# Notes on a nanobody facing an acidic patch

The target was a peptidase C39-like domain-containing protein from Streptomyces, and the binder was a nanobody.

Target sequence: MIRGMVYAPFAEYARAEHGVDAEVHRDLTVGEIVELLDGGRQVIASVHYEIRRPHRPAPGRGGHLVLLTRRTAEGLLHFHNPSGIDADTRTAELPTDRFEPFFAGRGVSLP

Starting binder sequence: DVQLQASGGGSVQAGGSLRLSCVASQNISRINSLGWYRQVPGSQRERVALIHKDKIRIAGSVEGRFTISRDNAKNSIYLQMNNLKPEDSAVYYCRALRGSIYWGQGTQVTVSS

Residues were counted straight along each chain shown, not by an antibody numbering scheme. The binding effects and structures in these notes are all computed predictions; nothing was measured.

The site posed a problem of charge. Target residues E23, E32, E35, D27 and D38 crowded it with negative charge, while R26 and R41 added positive spots, and L36, G31 and G39 offered small neutral patches between them. A binder had to satisfy the acids and still fit closely. In the starting pose, binder R95 formed a salt bridge with target E32, N32 and H52 hydrogen-bonded to E35, and L97 sat against E32 and L36. Each design below was compared with the incumbent, the best design so far.

## G99R

This replacement sat in CDR3 of the binder, where G99 made only slight contact with target E35, L36, G39 and R41. With G99R adopted, the binder was predicted to bind the target more tightly, and the design became the incumbent. R99 still touched L36, G39 and R41 only lightly, so the contacts explained little. A positive charge near so many acids probably helped.

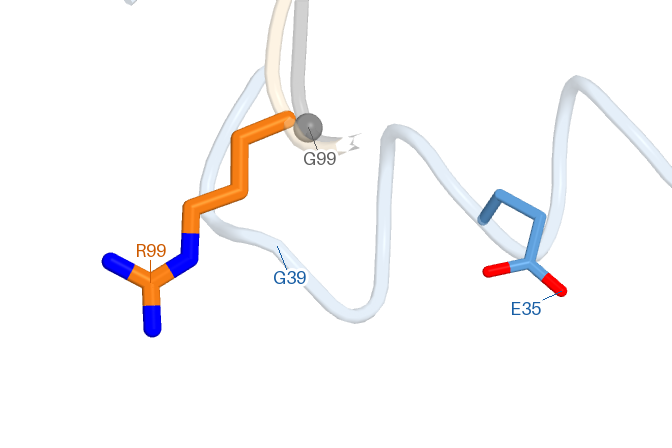
Close-up of G99R, with the old side chain in gray, the new one in orange and target residues E35 and G39 in blue. In every panel, a dashed line is a polar contact in that particular model; the discussion ignores those that don't recur across predictions.

## L97G, S100D and I101V

Three CDR3 replacements came together. L97 had packed against target E32 and L36, S100 had hydrogen-bonded to E23, and I101 had covered E23 and H25 while its backbone bonded to E23. Given all three, the binder would likely bind the target far worse, so the incumbent stayed. The new pose was too uncertain to read contacts from. Lost greasy bulk and an added negative charge near E23 may both have hurt, but their shares could not be separated.

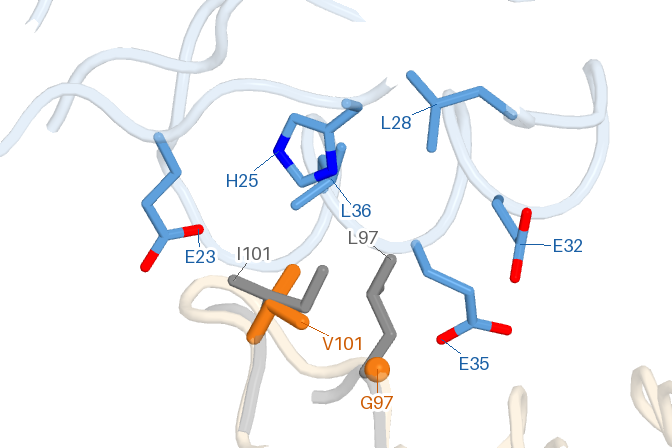
Close-up of L97G and I101V laid onto the earlier design's pose, with target residues E23, H25, L28, E32, E35 and L36.

## N32Y

N32, in CDR1 of the binder, had hydrogen-bonded to target E35 and rested against it. Note on N32Y: predicted to weaken affinity for the target severely; the incumbent was kept. No reliable placement emerged for Y32. The larger aromatic ring may not have fitted among the neighbors it then had.

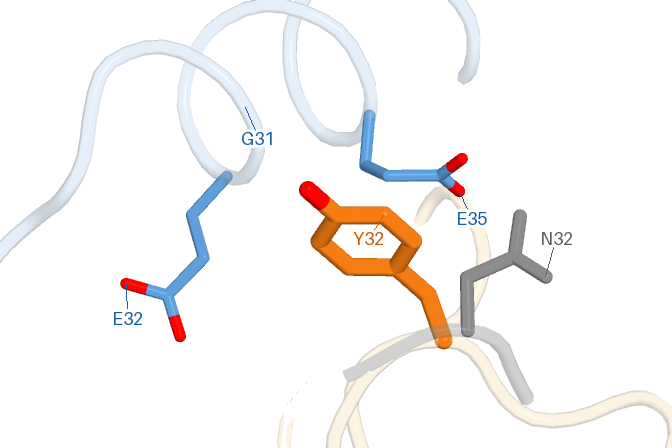
Close-up of N32Y beside target residues G31, E32 and E35.

## S100N

S100 in CDR3 had hydrogen-bonded to target E23. The S100N design was a drop, predicted to bind the target worse. N100 only grazed R41. Binder W103 picked up a hydrogen bond to E23 and I101 reached L36, but S33 no longer packed on E32, H52 lost its bond to E35, and I101 lost its backbone bond to E23. The bulkier amide probably disturbed a tightly fitted loop.

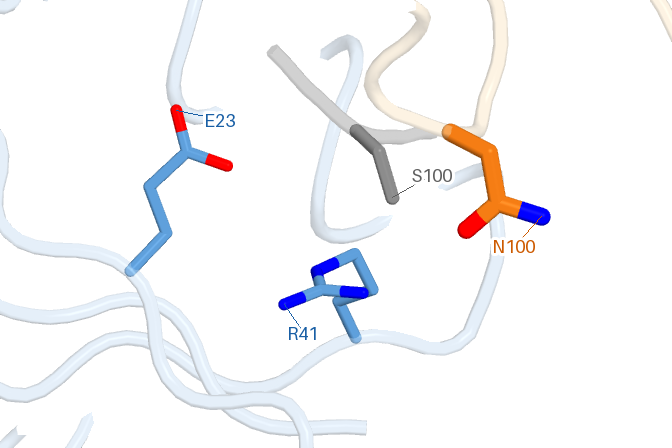
Close-up of S100N, with target residues E23 and R41.

## N32Y, L50K and L97I

N32Y returned, now with L50K in CDR2 and L97I in CDR3. Before the change, N32 bonded to target E35, L50 lay on E32, and L97 lay on E32 and L36. With all three adopted, the binder was predicted to bind the target far more tightly, and this design became the incumbent.

The pose shifted. Y32 now packed on G31, E32 and E35, K50 formed salt bridges with D27 and E32, and I97 kept its place on E32 and L36. Binder Y37 and R47 also engaged D27, while H52 gave up G31 and E35. Exchanging a greasy side chain for a positive one between two acids probably contributed, though the three effects were not isolated. N32Y had fared badly without its two companions, so its value seemed to depend on its setting.

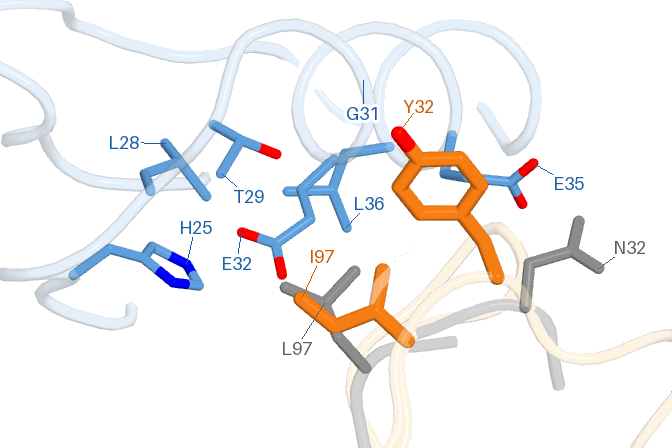
Close-up of L97I and N32Y, with target residues H25, L28, T29, G31, E32, E35 and L36.

## Y32G

Y32 of the binder now packed on target G31, E32 and E35. If given Y32G, the binder would likely bind the target worse, and the incumbent stayed. G32 merely brushed E35. H52 gained a hydrogen bond to T29 and contact with G31, apparently too little to replace the lost aromatic surface.

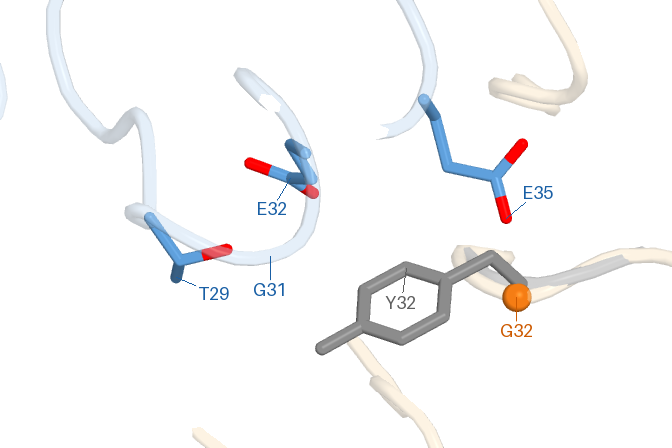
Close-up of Y32G, with target residues T29, G31, E32 and E35.

## Y32N, K50Y and R95S

These replacements touched all three CDRs. Y32 had packed on target G31, E32 and E35, K50 had salt bridges with D27 and E32, and R95 had one with E32. Note on this trio: predicted to weaken affinity for the target greatly, leaving the incumbent in place. No dependable pose was available. Removing two positive charges from an acidic site was a likely cause, though the design could not apportion the blame.

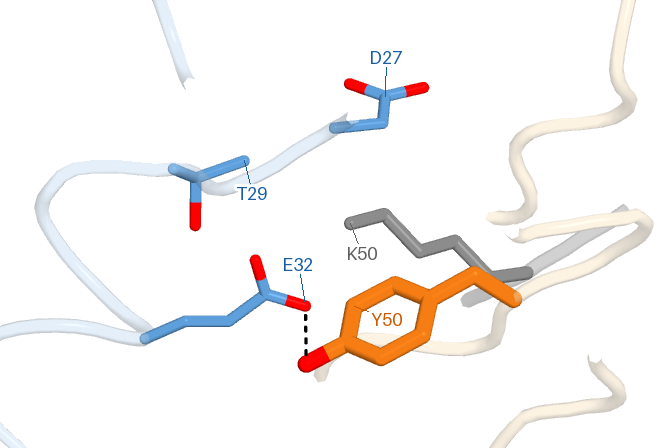
Close-up of K50Y, with target residues D27, T29 and E32.

## Y32D, S33R and S100G

Two CDR1 replacements were joined by one in CDR3. Y32 had packed on target G31, E32 and E35, S33 had hydrogen-bonded to E32, and S100 had touched L36 and R41 lightly. This design was another drop, predicted to bind the target far worse. Its contacts could not be placed with confidence. D32 would have set a negative charge near E32 and E35, a plausible source of repulsion, but the three changes remained entangled.

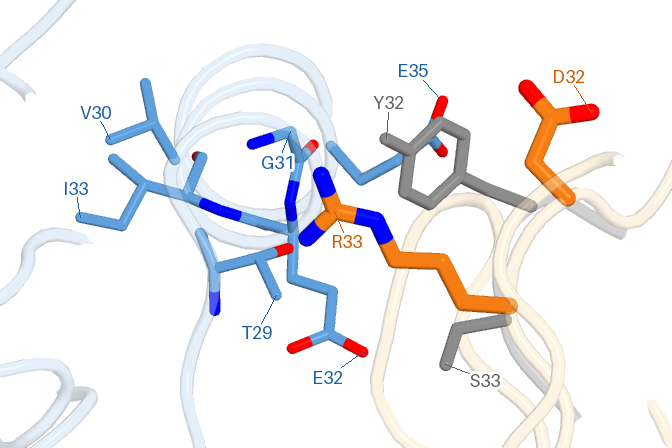
Close-up of S33R and Y32D laid onto the earlier design's pose, with target residues T29, V30, G31, E32, I33 and E35.

## R99E

Since the pose shift, binder R99 had held target D38 through a side-chain hydrogen bond to its backbone, bonded to E35 through its own backbone, and packed on G39. With R99E in place, the binder was predicted to bind the target far more loosely, and the incumbent stood. E99 kept only G39. Y32 lost G31 and E32, and I101 lost L36, although H52, S100 and I101 gained contacts elsewhere. Reversing the charge beside E35 and D38 probably brought repulsion.

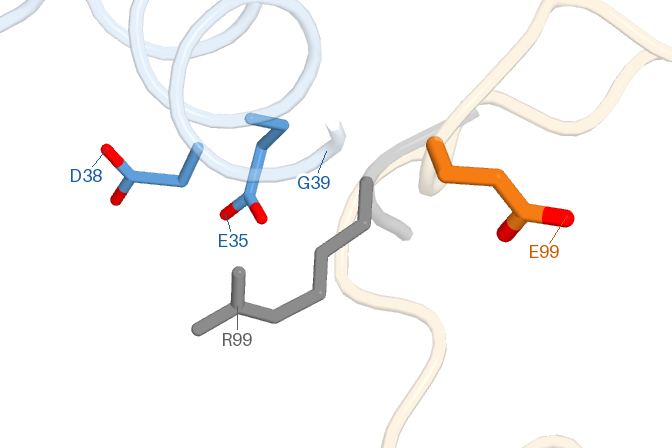
Close-up of R99E, with target residues E35, D38 and G39.

## S33G

S33 in CDR1 hydrogen-bonded to target E32 and packed against it. Given S33G, the binder would likely bind the target far worse, so the incumbent remained. G33 still reached E32 through its backbone, but the side-chain contact was gone, as was I101's contact with R41. Losing the small polar side chain probably mattered, though so large a drop was not fully explained.

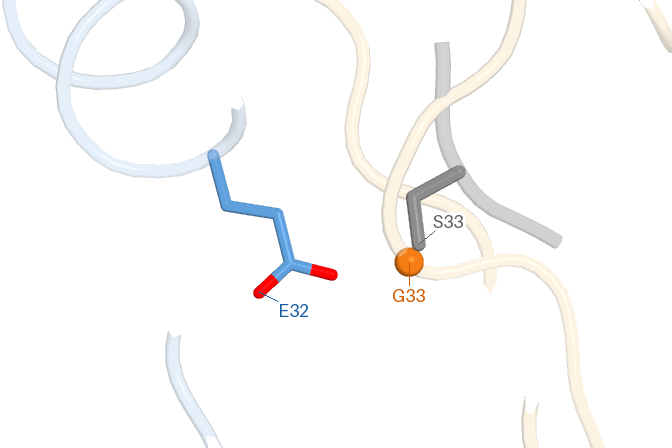
Close-up of S33G beside target residue E32.

## R99G

This replacement restored the original glycine in place of R99, which had contacted target E35, D38 and G39. Note on R99G: predicted to weaken affinity for the target strongly; the incumbent was retained. Only a backbone-to-backbone bond with E35 survived at this position. As with R99E, Y32 came away from G31 and E32. Loss of the long, positive side chain was the likely reason.

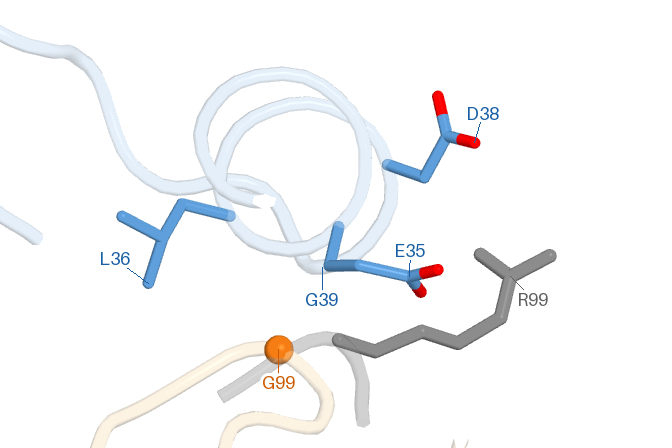
Close-up of R99G, with target residues E35, L36, D38 and G39.

## R98N

R98, also in CDR3, made only slight contact with target E35. The R98N design was a drop, predicted to bind the target far worse. N98 grazed L36 and R41 instead, while Q44 lost R26, I101 lost R41, and W103 no longer packed on E23. Direct contacts hardly accounted for the size of the effect; the missing positive charge may have been felt across the acidic site.

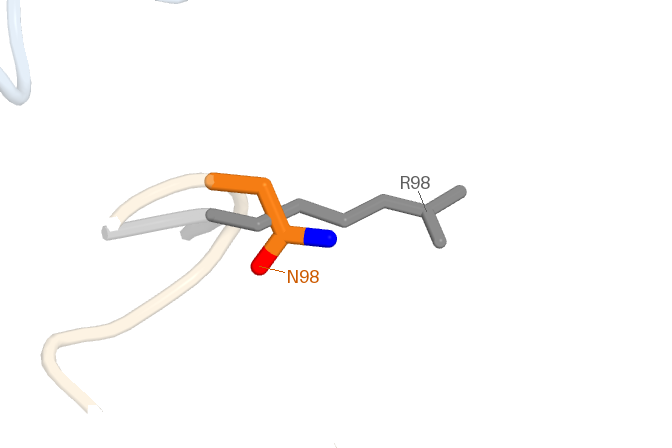
Close-up of R98N, with the old binder laid onto the new pose and no target residue near enough to be drawn.

## R95N

R95 in CDR3 held its salt bridge with target E32. With R95N adopted, the binder was predicted to bind the target far more loosely, and the incumbent stayed. N95 had no lasting contact with the target. R57 gained a salt bridge with D27, but Y37 lost D27 and Q44 lost R26. Neutral asparagine could not replace the charge pairing with E32.

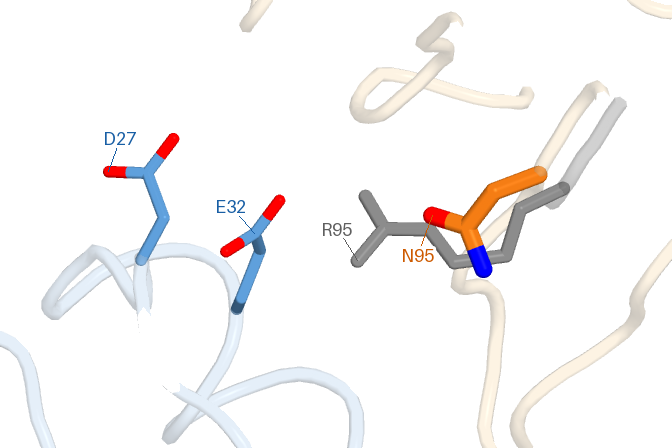
Close-up of R95N, with target residues D27 and E32.

## R57L

R57 in CDR2 lightly touched target D27 and T29. Given R57L, the binder would likely bind the target worse, leaving the incumbent unchanged. L57 made no lasting contact, and I101 lost R41, while K50 gained packing on E32. A greasy side chain probably suited the surroundings of D27 less well than a positive one.

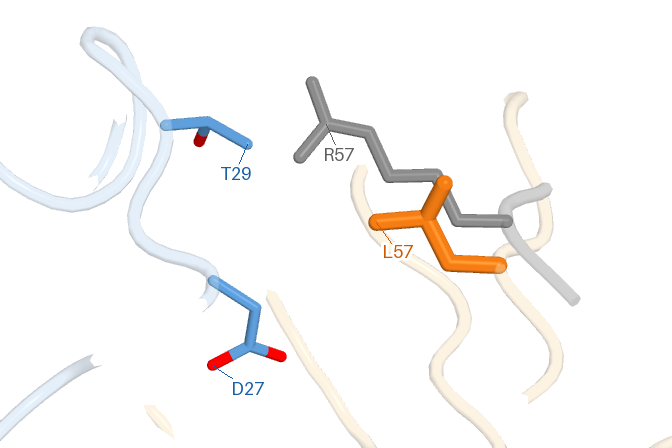
Close-up of R57L, with target residues D27 and T29.

## R98I

R98, with its faint touch on target E35, was now replaced by isoleucine. Note on R98I: predicted to weaken affinity for the target greatly; the incumbent held. I98 brushed R41, and I101 lost its own contact there. Here too the contacts explained little, though loss of positive charge again fitted the result.

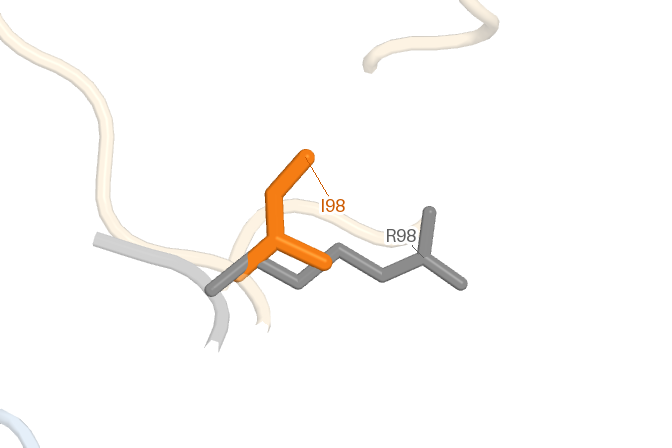
Close-up of R98I, with the old binder laid onto the new pose and no target residue near enough to be drawn.

## R98Q

Glutamine then took the place of R98, whose only target contact was the slight one with E35. The R98Q design was a drop, predicted to bind the target far worse. The pose was too unsure to show what Q98 touched. Polarity without positive charge was apparently not enough.

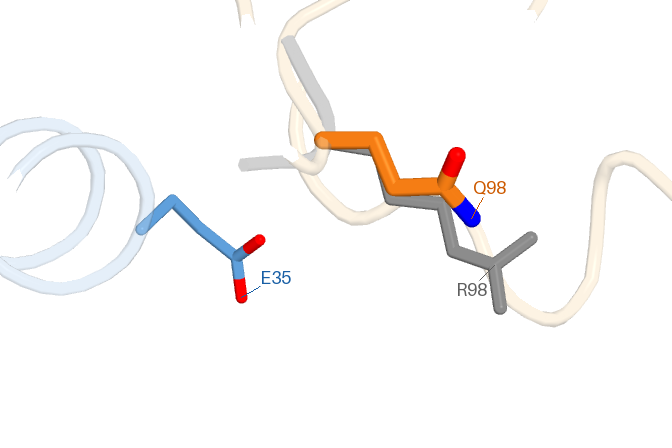
Close-up of R98Q laid onto the earlier design's pose, with target residue E35.

## H52E

H52 in CDR2 packed on target T29. With H52E adopted, the binder was predicted to bind the target more tightly, and the design became the incumbent. E52 kept the packing and added a hydrogen bond to T29, which probably outweighed the cost of placing its negative charge close to E32.

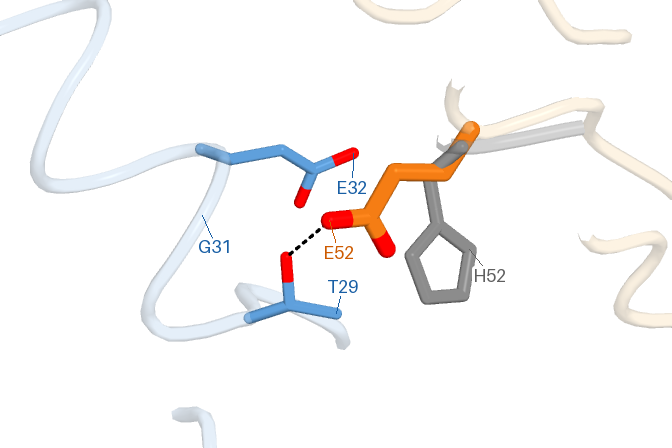
Close-up of H52E, with target residues T29, G31 and E32.

## R95K

R95 still formed its salt bridge with target E32. Given R95K, the binder would likely bind the target no differently, and the incumbent was kept. K95 lost the modelled salt bridge and only skimmed H25, while K50 gained packing on E32 and E52 moved out of E32's close range. Retaining the positive charge probably kept the balance.

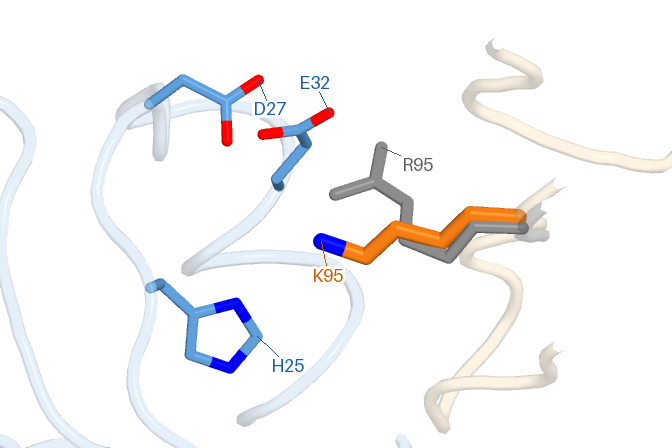
Close-up of R95K, with target residues H25, D27 and E32.

## The resulting design

The overall best was the H52E design, which carried N32Y, L50K, H52E, L97I and G99R relative to the start. It was predicted to bind far more tightly than the starting binder, with a confidently modelled interface.

Final binder sequence: DVQLQASGGGSVQAGGSLRLSCVASQNISRIYSLGWYRQVPGSQRERVAKIEKDKIRIAGSVEGRFTISRDNAKNSIYLQMNNLKPEDSAVYYCRAIRRSIYWGQGTQVTVSS

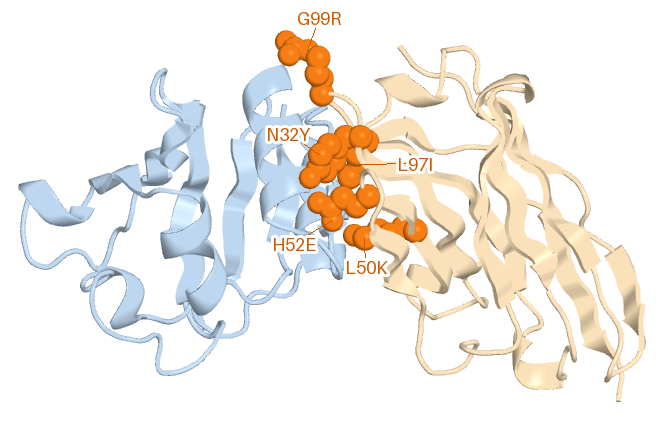
The whole final complex, with the target in pale blue, the binder in pale orange and the side chains that differ from the start as orange spheres.

## What this target wants from a binder

The predictions favored positive side chains facing the target's acids. At position 95, arginine and lysine were predicted to serve equally well, while asparagine failed, as did serine in a combined design. At 99, arginine outdid glycine in both settings tried, and glutamate failed. Arginine at 98 resisted asparagine, isoleucine and glutamine, though its contacts did not show why. Arginine at 57 was favored over leucine. Lysine at 50 looked well placed between D27 and E32, but it was only ever changed alongside other residues.

Other positions called for fit. Tyrosine at 32 was favored over glycine once the pose had shifted, yet it had done badly in the earlier setting, so it should be judged together with its neighbors. Serine at 33 was favored over glycine, and serine at 100 over asparagine in the earlier pose. Isoleucine at 97 and 101 covered L36 and nearby residues, though neither was tested alone.

The predictions advise against removing positive charge here, or adding negative charge near E35 and D38. H52E shows the limit of that rule: an acid could still be favored where it gained a hydrogen bond, here to T29.